Minibinder variants against a bacterial TNase-like domain-containing protein

Target sequence: MRTVFTLMAAALTATGCTVAGRSAGGGPDSVGDPRPAVVQYVVDGDTIDVDVDGQEQRVRLLGIDTPEIATVDRPGEPCGDEARQLMQELIVAGDVTLRSDDAQPAEDKYGRTLAYVEADGKDLGAELLAAGLAEVYQAAPDIARFAEYEQIRENAPQPECAR

Starting binder: GSKEEAKKQKELKAKLFPILIKDFRELIKLVKEGKENSEEFKEKLEKLVKMAEENPDIQAAKNFKKLKEFLERLIAAQ

In silico complex, binder last:
């Protein structure tokens, strides 16, 4: 039982992890379980409208910021339409799921759900960053995926719309 | 007024968009399975085109055109 004793000691450190105040901390454990969502509308590259269990929500993607699309009152920013188009393509690739991050509130001050959005095994925020169609949202450095997002963005190409 | 009409169009698109996405996703799945020449693919594509023709707002939308172009690119990559 020496192997079991060693595993029990390792399990003790895993189960006895003293990060009791970690509900506010940013780490891999702060990311919630996937929740299925039905996309009802793509607002722009970092904002989608979904239905989750019969409840409509506007989702703002955690950790990224895409250029603004045009409105009736002002022109859009370069790459705004391209980011929106890529989001549209990504959500058709597979079933969409949302994941919360306990490092951030569930909703922002506008009532938008703050979540990572995933489809077909891909983090859609990461895909937008990899295409050079998003920036890392610097005001939330405590989210679990912040360092990953910065690395992806640093290595991303400059798209033609940004030239 | 025209603002009220724009709101109704947005709401209609929100109801039809999940249907459009589901249909494109099924076609993309068939392409990924190498079944783009199958009878099932042809029938599903015809149903999608018919839905778009019956809903002029979908047919005219940039989203429909761009998703159709995406599907065509995916087929060409097979």
């Amino acid at each position: 039982m020496r192997t079991v004793f060693t595993l029990m000691a390792a399990a003790l450190t895993a189960t006895g992890c003293t990060v009791a105040g970690r509900s506010a901390g940013g780490g891999p454990d702060s990311v919630g379980d996937p929740r299925p969502a039905v996309v009802q509308y793509v607002v722009d590259g970092d904002t989608i409208d979904v239905d989750v269990d019969g409840q409509e929500q506007r989702v703002r993607l955690l950790g990224i910021d895409t250029p603004e699309i045009a409105t009736v009152d002002r022109p859009g920013e370069p790459c705004g339409d391209e980011a929106r188009q890529l989001m549209q393509e990504l959500i058709v690739a597979g079933d969409v799921t949302l994941r919360s991050d306990d490092a951030q509130p569930a909703e922002d001050k506008y009532g938008r759900t703050l979540a990572y959005v995933e489809a077909d095994g891909k983090d859609l925020g990461a895909e937008l960053l990899a295409a050079g169609l998003a920036e890392v949202y610097q005001a939330a450095p405590d989210i679990a995926r912040f360092a990953e997002y910065e690395q992806i963005r640093e290595n991303a190409p400059q798209p033609e719309c940004a030239r | 007024g025209s603002k009220e009409e724009a709101k109704k169009q947005k709401e209609l698109k929100a109801k039809l968009f999940p249907i459009l996405i589901k249909d494109f996703r099924e076609l993309i799945k068939l392409v990924k399975e190498g079944k783009e020449n199958s009878e099932e693919f042809k029938e599903k594509l015809e149903k999608l085109v018919k839905m778009a023709e019956e809903n002029p707002d979908i047919q005219a939308a940039k989203n429909f055109k761009k998703l159709k172009e995406f599907l065509e690119r995916l087929i060409a990559a097979q």

Every structure and binding outcome here is a prediction from a modeled interface, not a measurement.

Q: Binder residues Phe17 and Ile21 lie in helix 1, their contacts unknown because the starting design docks uncertainly. Does Phe17→Ala + Ile21→Thr represent a predicted improvement in binding?

A: No, a regression. Docking stays uncertain, though losing hydrophobic surface may hurt.

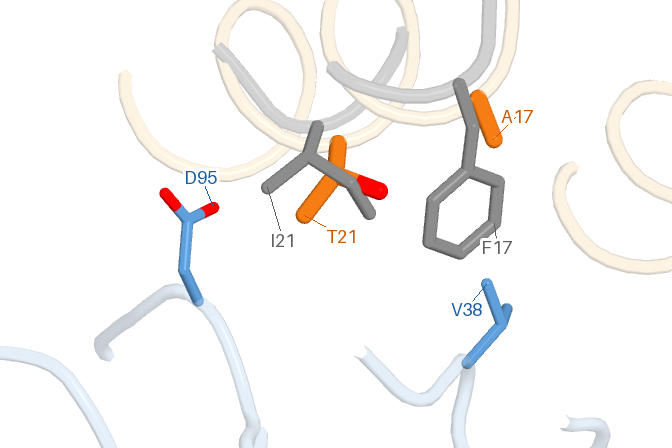
Phe17→Ala + Ile21→Thr (old side chains gray, new orange) with target Val38 and Asp95 (blue), the old binder overlaid on the new pose. In every panel, a dashed line is a polar contact in that particular model; the text follows the consensus of the predictions, so the two can differ.

Q: Does Ala14→Arg + Phe17→Val + Arg73→Pro, spanning helices 1 and 3, improve the starting design's predicted binding?

A: No, it makes it worse. There are no reliable contacts to interpret, but proline may disrupt helix 3.

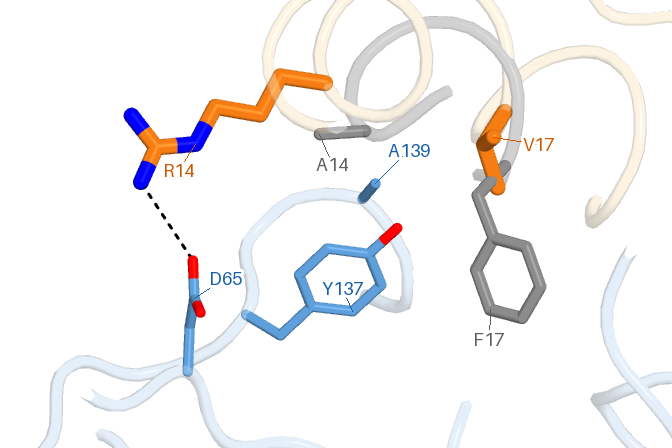
Phe17→Val + Ala14→Arg, overlaid in the new pose, with target Asp65, Tyr137 and Ala139.

Q: Is Ala14→His + Phe24→Met + Ile28→Asn, all in helix 1, predicted to bind more strongly than the start?

A: No, it appears comparable. His14 hydrogen-bonds to target Glu56, and Met24 and Asn28 meet target Val92, without evident benefit.

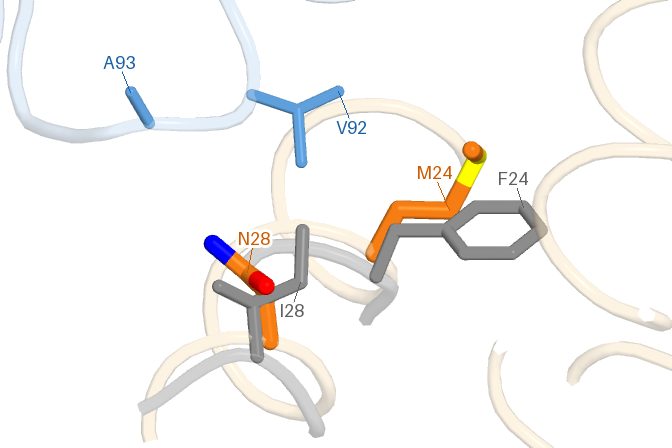
Ile28→Asn + Phe24→Met with target Val92 and Ala93.

Q: What does Arg25→Trp + Phe70→Tyr + Arg73→Tyr, in helices 1 and 3, do to the starting complex's modeled strength?

A: It weakens it. Two positive charges give way to aromatic rings, but the placement is too uncertain to reveal a cause.

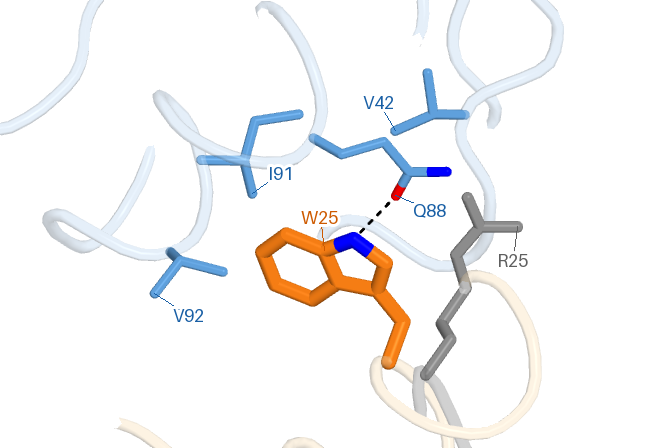
Arg25→Trp, overlaid in the new pose, with target Val42, Gln88, Ile91 and Val92.

Q: What is the expected affinity change from the start for Ile28→Val + Asn63→Asp, in helices 1 and 3?

A: A large increase, making this the best design so far. Asp63 forms a salt bridge with target Arg84 and hydrogen-bonds to and rests against Gln88, one helical turn along. Val28 only grazes target Val92 and Ala93. The new charge pair probably helps anchor the binder, although neither replacement is tested alone.

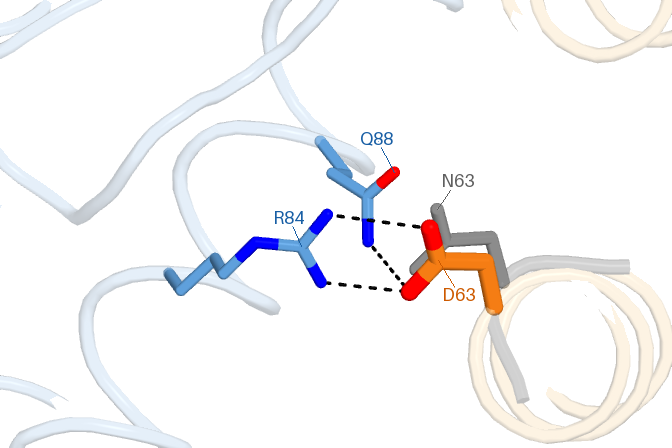
Asn63→Asp with target Arg84 and Gln88.

Q: In this design, Pro18 in helix 1 contacts target Gln40, and Leu67 in helix 3 contacts target Gln88 and Val92. Is Pro18→Leu + Leu67→Met a predicted improvement?

A: No, a regression. Leu18 makes only glancing contact, while Met67 adds target Glu89. The binder shifts, bringing Phe17 against target Gln40 and Val42 but pulling Phe24 and Phe70 off target Val92. That lost hydrophobic cover may outweigh the gains.

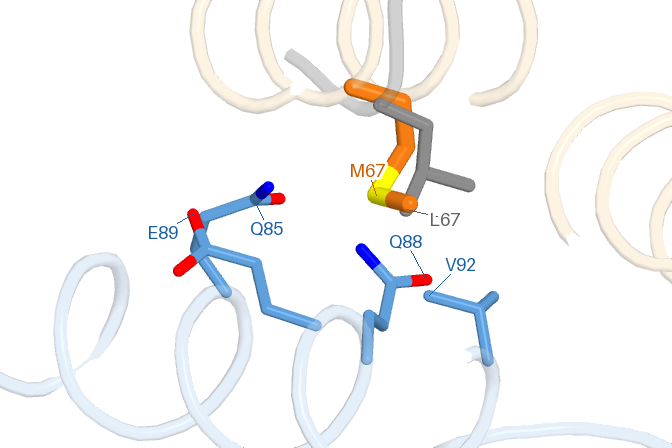
Leu67→Met with target Gln88, Glu89 and Val92.

Q: Binder Phe17 lies against target Tyr41. Does Phe17→Tyr improve computed binding?

A: No, it is roughly neutral. Tyr17 keeps that contact, reaches target Gln40 and hydrogen-bonds to target Gln88. The bond may merely repay the cost of taking the hydroxyl out of water.

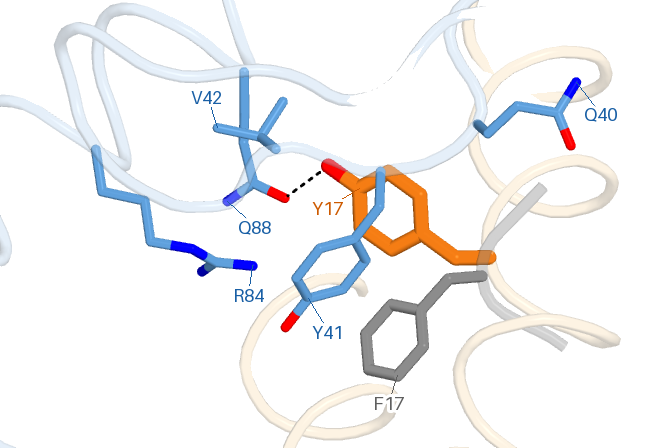
Phe17→Tyr with target Gln40, Tyr41 and Gln88.

Q: Binder Ile21 touches target Ile91, Asn55 sits in a binder loop without a steady partner, and Asp63 holds target Arg84 and Gln88. Is Ile21→Gln + Asn55→Asp + Asp63→Asn predicted to bind more strongly?

A: No, it appears to bind far more weakly and no longer docks reliably. Removing the charge at 63 and making position 21 polar are both plausible causes.

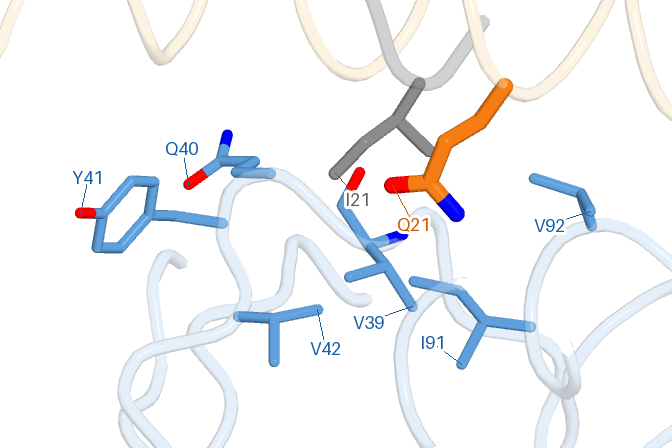
Ile21→Gln with target Tyr41, Ile91 and Val92.

Q: Along helix 3, Gln59 touches target Arg84, Asp63 pairs with that arginine, and Phe70 covers target Glu89 and Val92. What does Gln59→Ile + Asp63→Glu + Phe70→Pro do to the complex's predicted strength?

A: It weakens it greatly, leaving no dependable pose. Proline removes the aromatic ring and may distort the helix, while glutamate keeps the charge but could be too long.

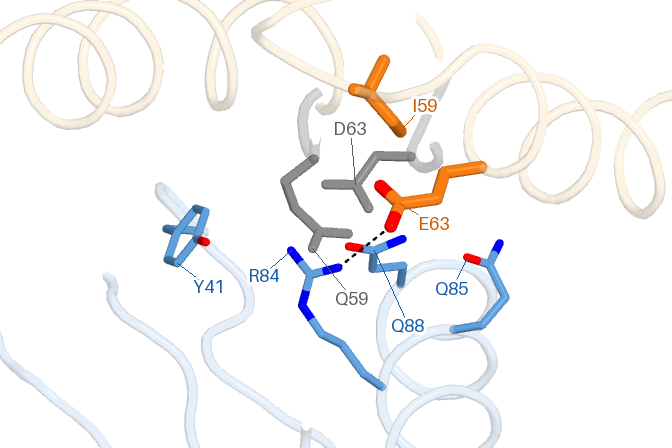
Asp63→Glu + Gln59→Ile with target Arg84, Gln85 and Gln88.

Q: Binder Phe17, Pro18 and Ile21 meet target Tyr41, Gln40 and Ile91, respectively. What affinity change is expected for Phe17→Val + Pro18→Asp + Ile21→Ala?

A: A large decrease. In a shifted pose, Val17 still reaches target Tyr41, but Asp18 has no lasting partner and Ala21 only brushes target Val39. The smaller side chains at 17 and 21 probably underfill the interface.

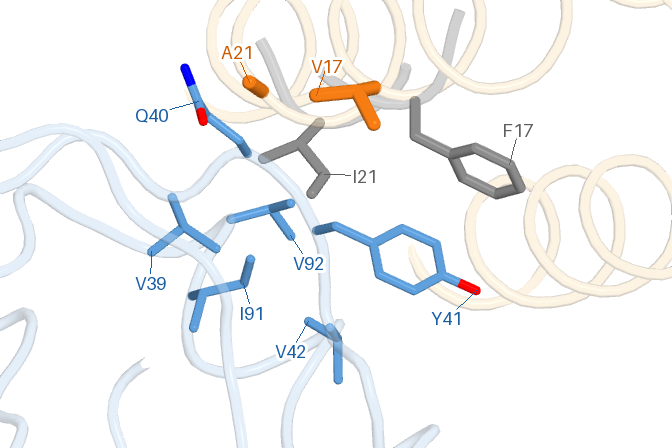
Ile21→Ala + Phe17→Val with target Val39, Tyr41 and Ile91.

Q: Binder Val28 grazes target Val92 and Ala93. Lys32, also in helix 1, bonds to the target's Ala93 backbone and Asp120, and Leu67 meets target Gln88 and Val92. Does Val28→Tyr + Lys32→Val + Leu67→Thr represent a predicted improvement?

A: No, a large regression. Tyr28 packs more fully, but Val32 loses both partners and Thr67 makes little contact. The binder moves, with Ile21 trading target Ile91 for Val39 and Phe70 leaving target Val92. Either the added bulk or the lost contacts could be responsible.

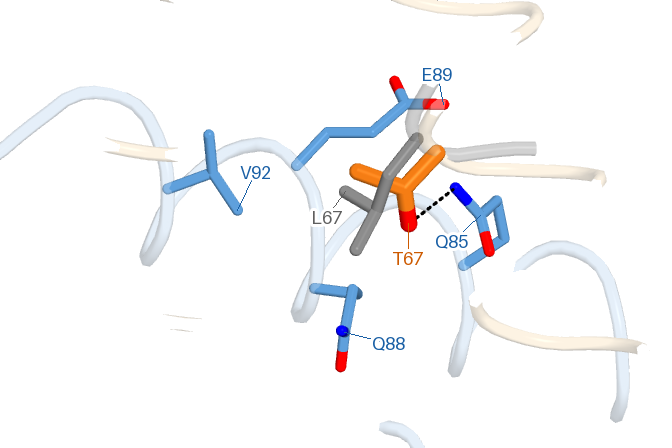
Leu67→Thr with target Gln85, Gln88 and Val92.

Q: Binder Phe17 and Pro18 touch target Tyr41 and Gln40, while Arg25 lies on target Val92 and pairs with target Asp95. Does Phe17→Tyr + Pro18→Lys + Arg25→Lys improve modeled binding?

A: No, it is roughly neutral. Tyr17 hydrogen-bonds to target Gln88, Lys18 pairs with target Glu56, and Lys25 bonds to the target backbone at Ile91 and Gly94. Losing the Asp95 salt bridge and Ile21's contact with target Ile91 may cancel these gains.

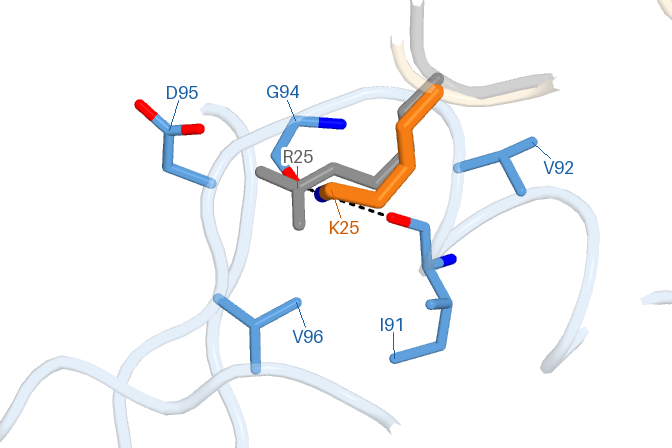
Arg25→Lys with target Ile91, Val92, Gly94 and Asp95.

Q: Binder Pro18 rests against Gln40, on a target strand. Is Pro18→Tyr predicted to bind more strongly?

A: Yes, it appears to, and it becomes the best design so far. Tyr18 keeps the same partner and binder Lys32 loses its bridge to target Asp120, so the contacts offer no clear explanation. The broad ring may cover Gln40 better. Simply removing a helical proline seems insufficient, since the variants carrying leucine, aspartate or lysine here do not improve, although each has other replacements.

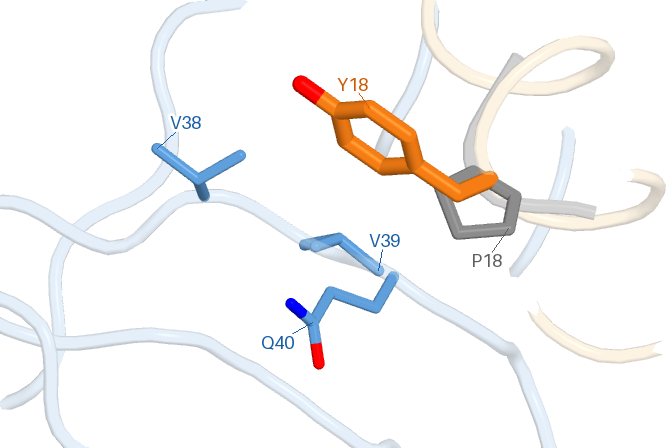
Pro18→Tyr with target Val38, Val39 and Gln40.

Q: With Tyr18 in place, binder Phe17 touches target Tyr41, Asp63 bonds to target Arg84 and Gln88, and Lys66 in helix 3 meets target Gln85. What does Phe17→Tyr + Asp63→Gln + Lys66→Ala do to the complex's computed strength?

A: It weakens it greatly, even though Lys32 regains target Asp120. Gln63 touches target Gln88 but makes neither bond, Ala66 scarcely reaches target Gln85, and Gln59 leaves target Arg84. Tyr17 keeps its partner and is neutral alone in an earlier variant, which points to the losses along helix 3.

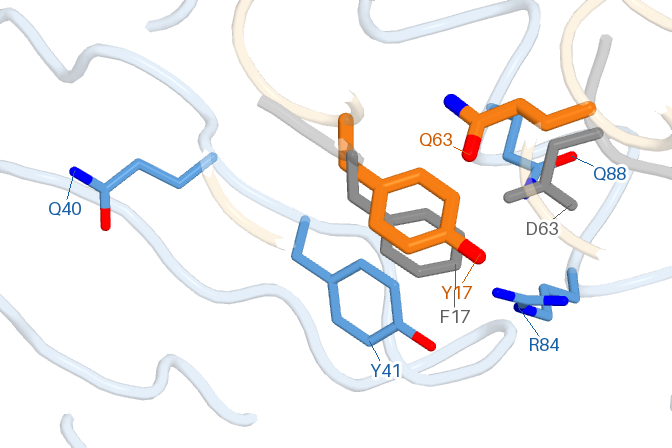
Phe17→Tyr + Asp63→Gln with target Tyr41, Arg84 and Gln88.

Q: In helix 1, Lys13 and Ala14 lack steady target partners, and Phe24 contacts target Val92. What is the expected affinity change for Lys13→Asp + Ala14→Arg + Phe24→Met?

A: An increase, and all three are kept. Asp13 and Arg14 lie against target Tyr41, with Asp13 hydrogen-bonding to it. Arg14 also forms a salt bridge with target Asp49, despite the nearby positive charge of target Arg58. Met24 retains target Val92, and Phe17 adds target Gln40, Val42 and Gln88. Binder Ile21, Gln59 and Leu67 lose target Tyr41, Arg84 and Val92, respectively. Extending the interface across the target's strands probably helps, but no single replacement can be credited.

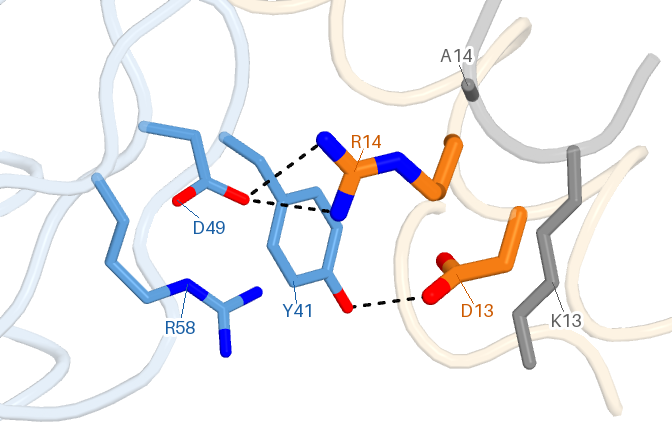
Ala14→Arg + Lys13→Asp with target Tyr41, Asp49 and Arg58.

The best design overall carries Lys13→Asp + Ala14→Arg + Pro18→Tyr + Phe24→Met + Ile28→Val + Asn63→Asp. It has a confidently modeled interface and is predicted to bind far better than the start.

Final binder: GSKEEAKKQKELDRKLFYILIKDMRELVKLVKEGKENSEEFKEKLEKLVKMAEENPDIQAAKDFKKLKEFLERLIAAQ

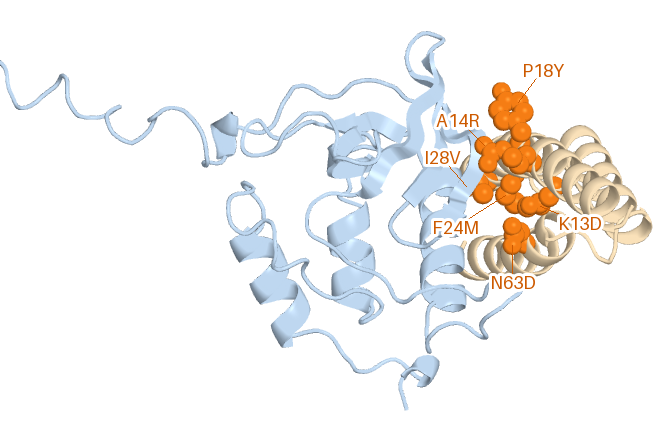
The final complex, with the target pale blue, the binder pale orange and side chains that differ from the start as orange spheres.

The predictions favor a hydrophobic center bordered by matched charges. Binder Ile21, Met24 and Phe70 cover the target's Ile91–Val92 patch, with Leu67 alongside on target Gln88 and Glu89. Aromatic rings at binder positions 17 and 18 suit the target strand around Gln40 and Tyr41.

Around this center, they favor aspartate at 63, facing target Arg84 and Gln88, and the Asp13–Arg14 pair near target Tyr41 and Asp49. Binder Arg25 and Arg73 add salt bridges to target Asp95 and Glu89.

Judging from combined replacements, the predictions disfavor small residues at 17, small or polar ones at 21 and 67, proline in helix 3, and replacing Asp63, even with its close chemical relatives.